# Nanobody variants against a 2Fe-2S ferredoxin-type protein

The target is a 2Fe-2S ferredoxin-type domain-containing protein from Betaproteobacteria.

Target sequence: MSETAPQPVFRVTLLPGGETFDCAADQPLMLAGLAAGVALPWSCRNGTCRTCISQLLQGRIEHNIPWPGLSAEEKAQGWVLPCVACPRSDVTLQCV

Starting nanobody, numbered sequentially along the chain: QVQLVESGGGLVQAGGSLRLSCAASGFSSSISRMGWYRQAPGKQRELVAAIFAGDFTYYGDSVKGRFTISRGNAKNTVYLQMNSLSVEDTAVYYCARRDGTYTGVLNAKDVEYWGQGTQVTVSS

Here is the predicted structure of the unmutated complex.
Amino acid sequence: MSETAPQPVFRVTLLPGGETFDCAADQPLMLAGLAAGVALPWSCRNGTCRTCISQLLQGRIEHNIPWPGLSAEEKAQGWVLPCVACPRSDVTLQCV
Amino acid sequence: QVQLVESGGGLVQAGGSLRLSCAASGFSSSISRMGWYRQAPGKQRELVAAIFAGDFTYYGDSVKGRFTISRGNAKNTVYLQMNSLSVEDTAVYYCARRDGTYTGVLNAKDVEYWGQGTQVTVSS
Repeated sequence: MSETAPQPVFRVTLLPGGETFDCAADQPLMLAGLAAGVALPWSCRNGTCRTCISQLLQGRIEHNIPWPGLSAEEKAQGWVLPCVACPRSDVTLQCV
Repeated sequence: QVQLVESGGGLVQAGGSLRLSCAASGFSSSISRMGWYRQAPGKQRELVAAIFAGDFTYYGDSVKGRFTISRGNAKNTVYLQMNSLSVEDTAVYYCARRDGTYTGVLNAKDVEYWGQGTQVTVSS
């Protein structure tokens, strides 16, 4: 019935610079951006250092760790950590 | 019970200005991600402007430079200042809000709460 399906690939747009790149659904946004040559700060891969904090303007993500370094209020406000965030749709992020 | 209420719509001559307000009530958190959408007759609802945490803003191309979204000091009201209005701006304007995690608000299908709408009519 079902087979190994290809992972969905989504388009990521970064603001204010306007850079775009593709990111697979099982890949963190920061890693995909680095692989595409986009200059993003990344100093950790576990979501605790917060140097990658960004505002999610459009689309959906899921963090790949249970306890990203965001408060409940920051999560409700749309802050995400691209170093551990995987896309679930095309995504537009505002870099701080 | 959560509620978004728009006000400030009406009839205005081309070249004129209007200021829309959206009052949010019943929400447990402060205003974070809110926006304005509009729907003209026979068209789909489209994003006009959005305001996010950190005071980042986003504008649709057709209104950039003419409209300004802002947040009131009381943190329960969002405004849309509309200048240099033209007939093409005639529409029902809806306040929109998204709370919750990990989903943006620039797509209408991701909007969680809608107001009832306020009519803006621009005459020549």

All structures here are computed models, and the binding outcomes are predictions rather than measurements.

## T103V

The first replacement trades a hydroxyl for a methyl at T103, in the binder's CDR3, which rests against target R60. Adding T103V should make binding tighter, according to the prediction, and it is carried forward. V103 lies against the same arginine. Valine may suit the hydrocarbon stem of R60 in this version of the loop, but the contacts alone don't explain the gain.

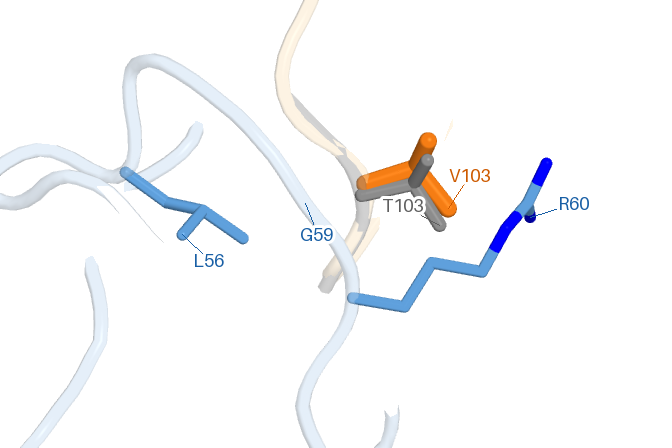
T103V, with the old side chain in gray, the new one in orange, and target L56, G59 and R60 in blue. Throughout, dashed lines are the polar contacts of just the one model drawn; the discussion ignores those that don't recur across predictions.

## G54Q

G54 in the binder's CDR2 only grazes target W79. Swap in G54Q and predicted binding ends up weaker than for the best design so far, so glycine stays. The glutamine does reach W79, but binder F56 loses its contact with that ring, and binder A53 loses target Q77. This particular side chain may gain its contact at its neighbors' expense.

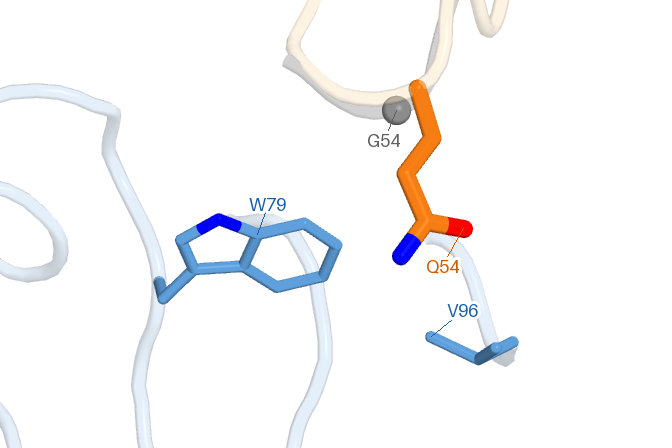
G54Q beside target W79 and V96.

## R33L/L106N

Binder R33, in CDR1, lies against target Q77 and G78. Binder L106, in CDR3, pairs its backbone with target L57 and leans on L57 and Q58. The R33L/L106N change seems to hurt predicted binding badly and is dropped.

The model cannot place this binder reliably, so there are no new contacts to read. Leucine lacks arginine's reach and charge, while asparagine puts a polar amide beside a target leucine. Either could be responsible.

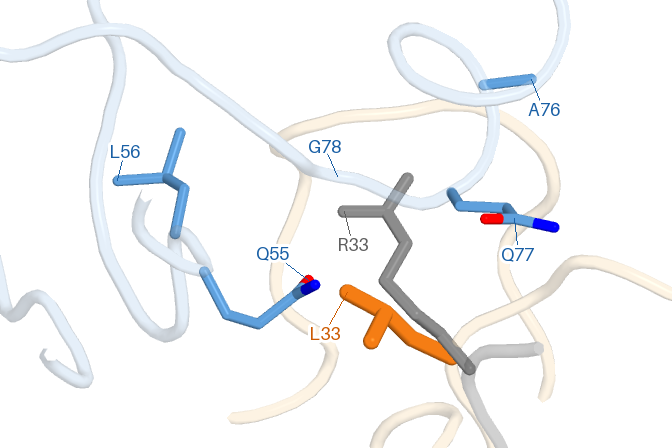
R33L laid onto the earlier design's pose, near target A76, Q77 and G78.

## A53V/G100N

This design enlarges two small binder residues: A53 in CDR2, which sits against target Q77 and W79, and G100 in CDR3, which brushes target K75 and A76. With A53V/G100N, the modelled binder appears to bind much less tightly, and neither replacement is kept.

No dependable binding orientation emerges. A branched valine might crowd W79, or CDR3 might need glycine's backbone freedom at 100, but the pair doesn't separate these ideas.

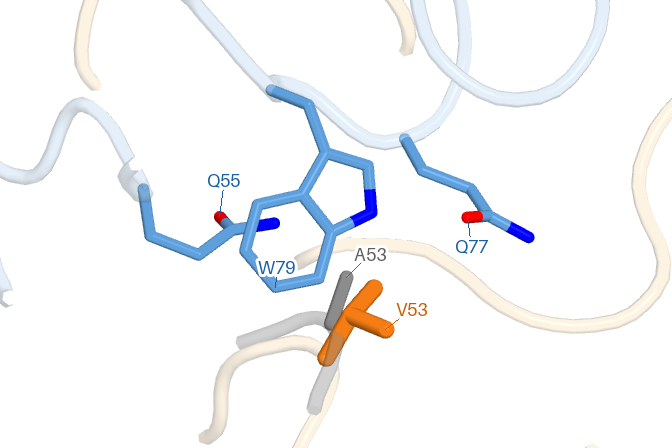
A53V with target Q55, Q77 and W79.

## F52V

The ring of binder F52, in CDR2, covers Q55 and L57 on a target strand. Adding F52V should leave predicted binding about the same, and the best design so far keeps phenylalanine.

Valine still touches both residues, while the surrounding contacts shift. Binder R33 gains a hydrogen bond to the backbone of target L56. Binder Y58 leaves target L15 to touch L57 and hydrogen-bond to Q94, and binder F56 loses target W79. The gains and losses plausibly cancel.

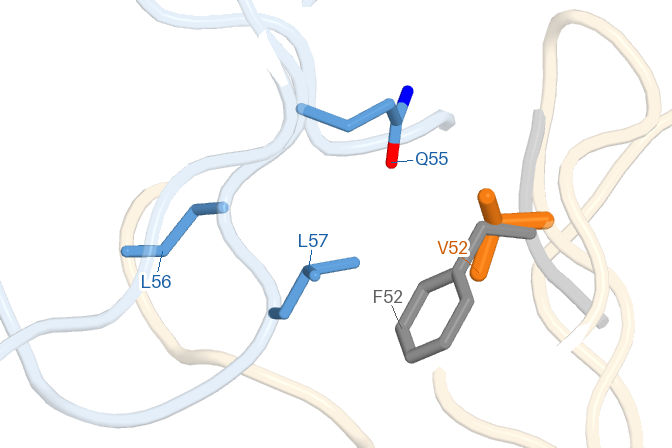
F52V against target Q55, L56 and L57.

## L106H/N107Y

In CDR3, binder L106 has its backbone hydrogen bond to target L57 and nestles against L57 and Q58, while its neighbor N107 hardly reaches Q58. Swap in L106H/N107Y and the nanobody ends up a weaker predicted binder, so both are set aside.

Its placement on the target is uncertain. Histidine may be too polar to stand in for leucine, or two adjacent rings may be awkward to fit along the target strand.

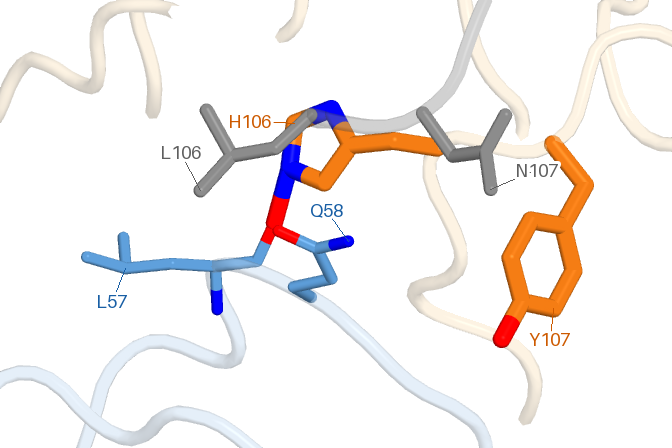
L106H/N107Y alongside target L57 and Q58.

## D99Y

Binder D99, also in CDR3, makes only glancing contact with A76 in a target helix. The D99Y change seems to hurt in the prediction, and aspartate stays. Tyrosine settles against A76, but binder A53 comes away from target Q77. The added surface apparently doesn't repay that shift or the loss of the aspartate, which might help organize its own loop.

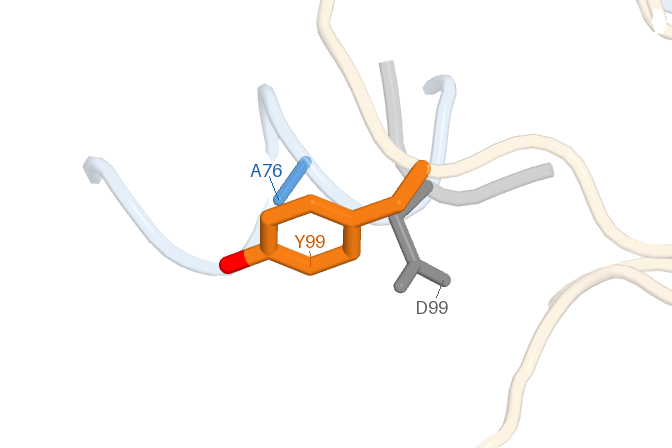
D99Y next to target A76.

## A53L/D110Y

Binder A53 touches target Q77 and W79, and in the best design so far, D110 of CDR3 forms a salt bridge with target R60. With A53L/D110Y, the binder is predicted to hold the target far less tightly, and the pair is discarded.

The modelled complex is too uncertain to interpret. Leucine may overfill the space around alanine, and tyrosine cannot supply the charge for the salt bridge, so both are suspects.

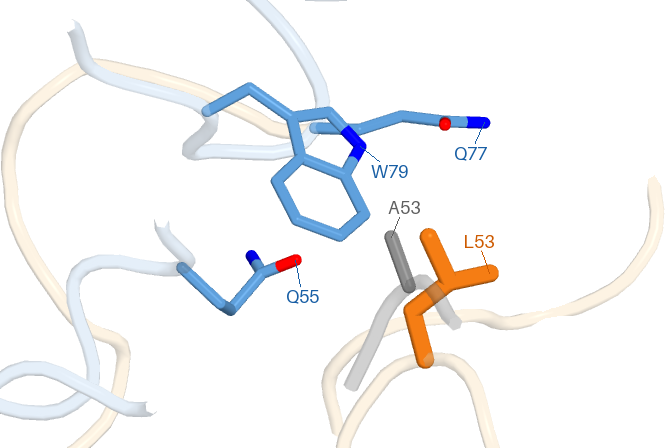
A53L near target Q55, Q77 and W79.

## D110A

Here binder D110 changes alone, losing the carboxylate that pairs with target R60. Adding D110A is expected to make binding much weaker, so D110 is retained.

Again there is no trustworthy pose. Since alanine adds no bulk, the missing carboxylate is the likely cause, whether it serves mainly as a partner for R60 or as a support for CDR3. Its loss could also be enough to explain the previous design.

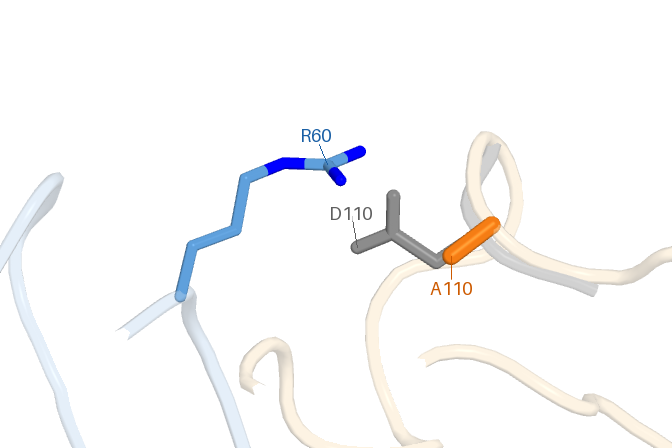
D110A laid onto the earlier design's pose, with target R60.

## T101P

Binder T101, in CDR3, rests on K75 in the target helix. Swap in T101P and the nanobody ends up a far stronger predicted binder, making T101P/T103V the best design so far.

Proline keeps the K75 contact, and binder R33 gains a hydrogen bond to the backbone of target A76, one also seen in the starting complex. Because proline's ring restricts backbone rotation, a reasonable inference is that it holds CDR3 in a shape that fits the target.

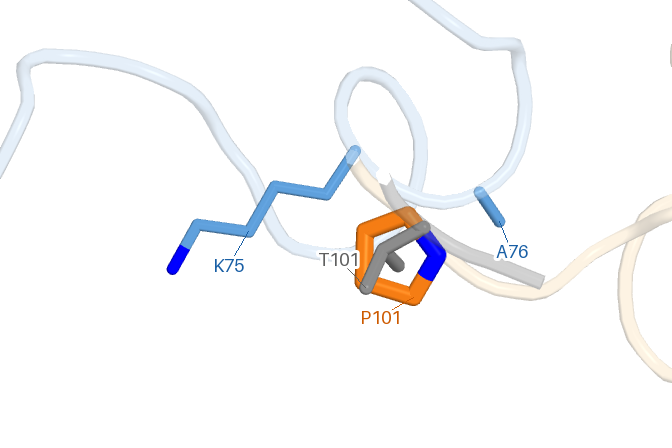
T101P beside target K75 and A76.

## R33E

This replacement reverses the charge of binder R33, which now hydrogen-bonds to the backbone of target A76 and lies along Q77 and G78. The R33E change seems to do severe harm to computed binding, and arginine stays.

The model finds no convincing way to dock the variant. Glutamate is shorter and cannot donate a hydrogen bond to a backbone carbonyl. That suggests a need for a long donor here, consistent with the result for R33L/L106N.

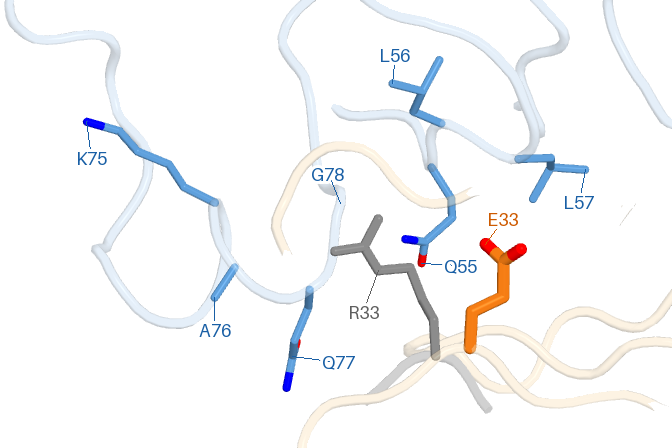
R33E with nearby target residues, including A76, Q77 and G78.

## Y58M/D110N

Binder Y58, in CDR2, contacts target L15, while binder D110 only skims target R60 in the current complex. With Y58M/D110N, the modelled binder appears to bind much less tightly, and neither is carried forward.

Methionine keeps L15 and adds target L57, and asparagine remains at the fringe of R60, so the contacts don't account for the drop. A need for negative charge at 110 would agree with D110A, though losing the tyrosine may also matter.

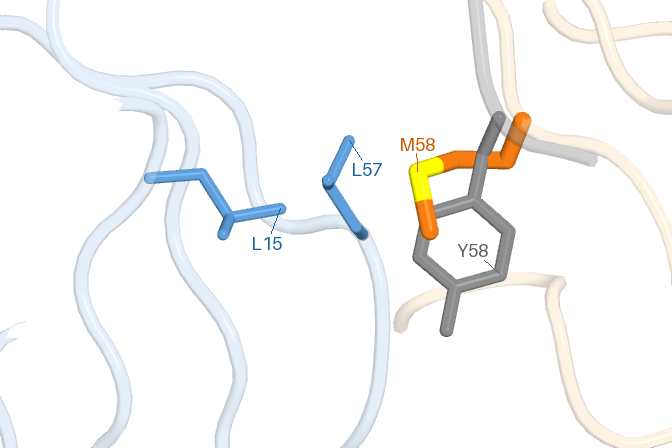
Y58M against target L15 and L57.

## G54R/V105L

Binder G54 sits just within reach of target W79, and binder V105, in CDR3, makes a backbone hydrogen bond with target L57. Adding G54R/V105L should tighten predicted binding, and both join T101P/T103V in the best design so far.

R54 lies against W79 and L105 keeps the backbone bond, although binder A53 loses target Q77. Arginine's flat, charged tip often pairs well with tryptophan, which could explain the contrast with G54Q. Neither replacement is tested alone, however, so the gain belongs to the pair.

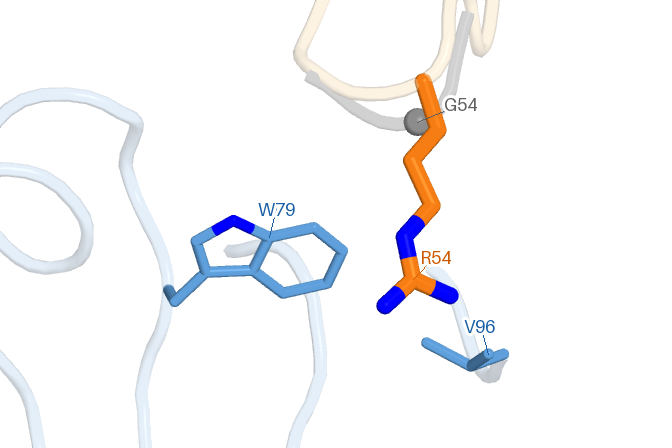
G54R beside target W79 and V96.

## S30R

S30, in the binder's CDR1, has marginal contact with E73 on the target helix. Swap in S30R and the nanobody is predicted to bind about like the best design so far, so serine stays. Despite the nearby opposite charge, the arginine makes no lasting contact with the target. It probably remains mobile in solvent at the rim of the interface.

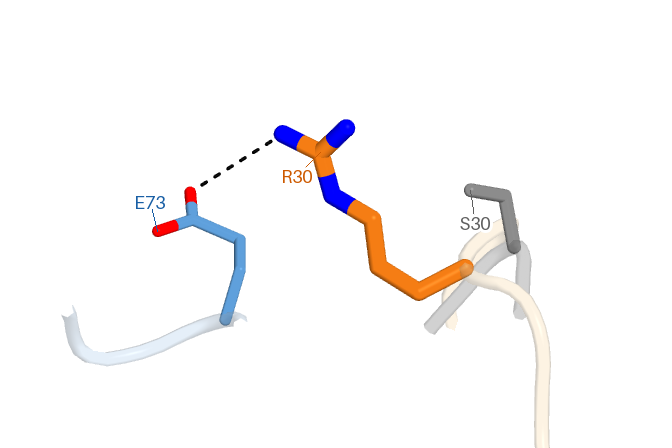
S30R and target E73.

## F56N/V103M

At this stage binder F56, in CDR2, leans on target Q94, and binder V103 on target R60. The F56N/V103M change seems to hurt greatly in the prediction and is not kept.

Both new residues touch the same partners as before, which leaves the loss unexplained by contacts alone. Asparagine offers much less nonpolar surface than phenylalanine, and methionine is more flexible than beta-branched valine. Either difference could contribute.

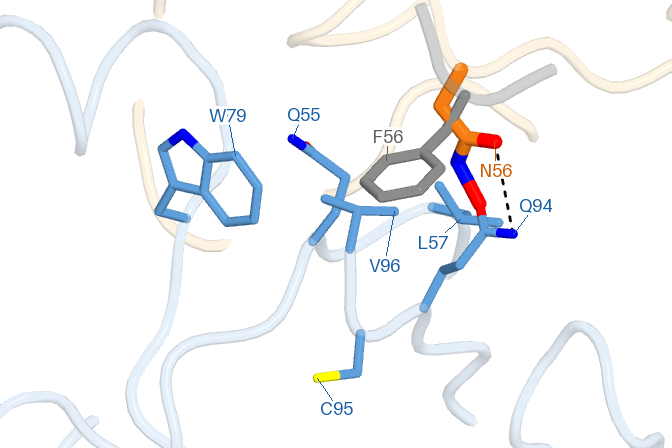
F56N among target Q55, L57, W79, Q94 and V96.

## V103T

This design returns binder V103, still against target R60, to the starting threonine. With V103T, the modelled binder appears to bind about as tightly, and valine stays in place.

Threonine only brushes target L56, G59 and R60, yet the looser contact carries no clear cost. Valine's earlier advantage thus seems to depend on context, perhaps mattering less once the loop contains P101 and L105.

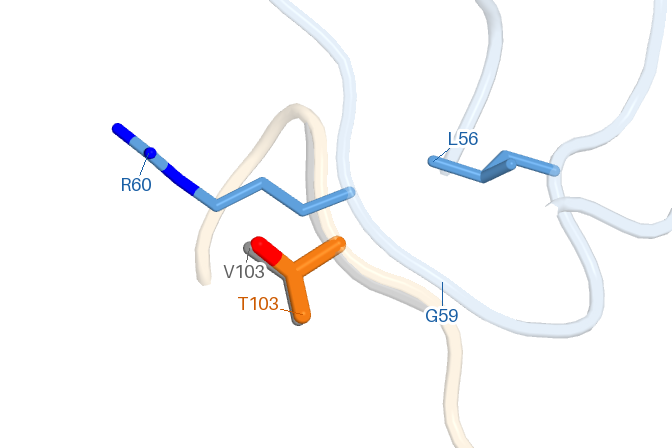
V103T near target L56, G59 and R60.

## G104P

Binder G104, in CDR3, forms a backbone hydrogen bond with target G59. Adding G104P should make binding far weaker, by the model's estimate, so glycine is retained.

The variant has no reliable placement. Proline lacks a backbone NH and cannot adopt many of glycine's conformations, so it probably disrupts the pairing between CDR3 and the target backbone. Binder position 101, where proline is favored, has no such bond with the target to lose.

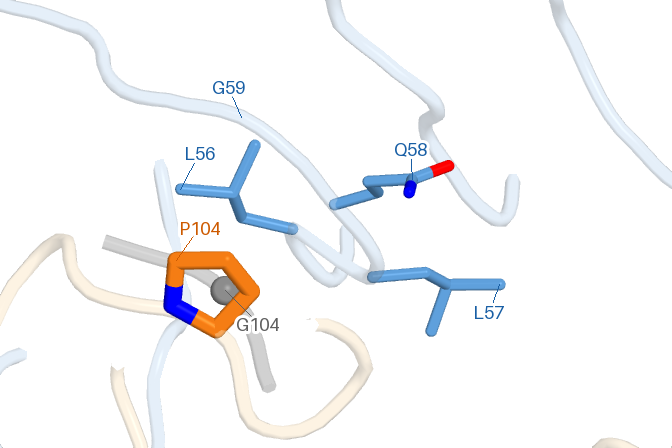
G104P along target L56, L57, Q58 and G59.

## D99W/Y102L

Binder D99 is barely in contact with target A76. Binder Y102, in CDR3, pairs its backbone with target I61 and fits against I61, H63 and K75. Swap in D99W/Y102L and predicted binding ends up much weaker, so both are dropped.

Tryptophan rests on A76. Leucine preserves the backbone bond and contact with I61 but misses H63 and K75. Losing the tyrosine's reach is a plausible cause, though D99Y suggests that an aromatic at 99 carries its own cost.

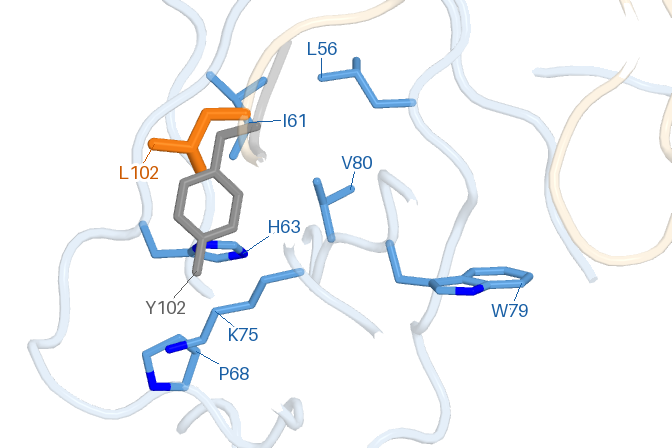
Y102L with surrounding target residues, including I61, H63 and K75.

## Y102Q/L106F

Binder Y102 spans target I61, H63 and K75, and binder L106 lies on target L57 and Q58, each also held by a backbone hydrogen bond. The Y102Q/L106F change seems to hurt computed binding sharply and is left out.

Both backbone bonds survive. Glutamine touches I61 and hydrogen-bonds to H63 but loses K75. Phenylalanine keeps leucine's partners, while binder N107 loses the hydrogen bond and packing it now has with Q58. A polar bond may be a poor substitute for the tyrosine ring, and the larger residue at 106 may displace its neighbor.

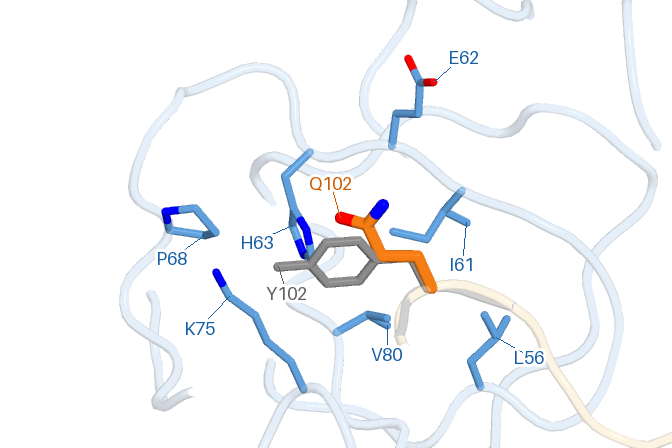
Y102Q with target I61, H63, K75 and their neighbors.

## The final design and what the target wants

The best design overall is G54R/T101P/T103V/V105L. It is predicted to bind far better than the start, and its interface is modelled with confidence.

Final sequence: QVQLVESGGGLVQAGGSLRLSCAASGFSSSISRMGWYRQAPGKQRELVAAIFARDFTYYGDSVKGRFTISRGNAKNTVYLQMNSLSVEDTAVYYCARRDGPYVGLLNAKDVEYWGQGTQVTVSS

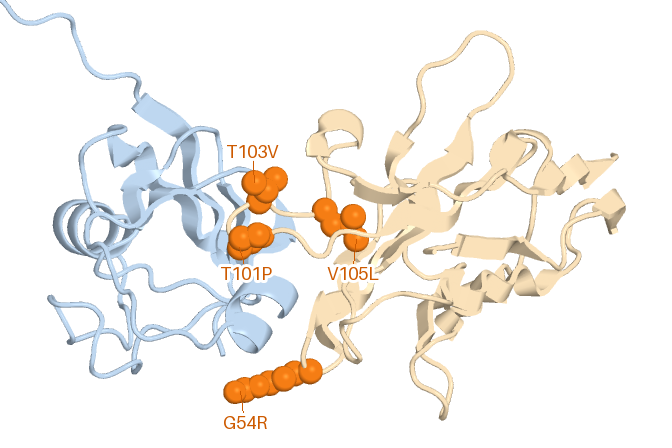
The whole final complex, with the target in pale blue, the binder in pale orange and the side chains that differ from the start as orange spheres.

The predictions favor a CDR3 that pairs backbone to backbone with the target: binder 102 with target I61, 104 with G59, and 105 and 106 with L57. In that loop they favor proline at 101, glycine at 104 and aspartate at 110, near target R60. Valine or threonine serves at 103 in the final setting. Tyrosine at 102 and leucine at 105 and 106 also look preferable, though that evidence comes from paired replacements.

Elsewhere on the binder, they favor arginine at 33, reaching the backbone of target A76. Position 52 accepts phenylalanine or valine over target Q55 and L57. Paired replacements point more tentatively to a small residue at 53 and arginine at 54, both against target W79, and to aromatics at 56 and 58.

The predictions argue against reversing the binder's charge at 33, removing it at 110, or placing proline at 104. They also disfavor glutamine at 54 and large aromatics at 99, where the variants gain a local contact yet lose predicted binding strength.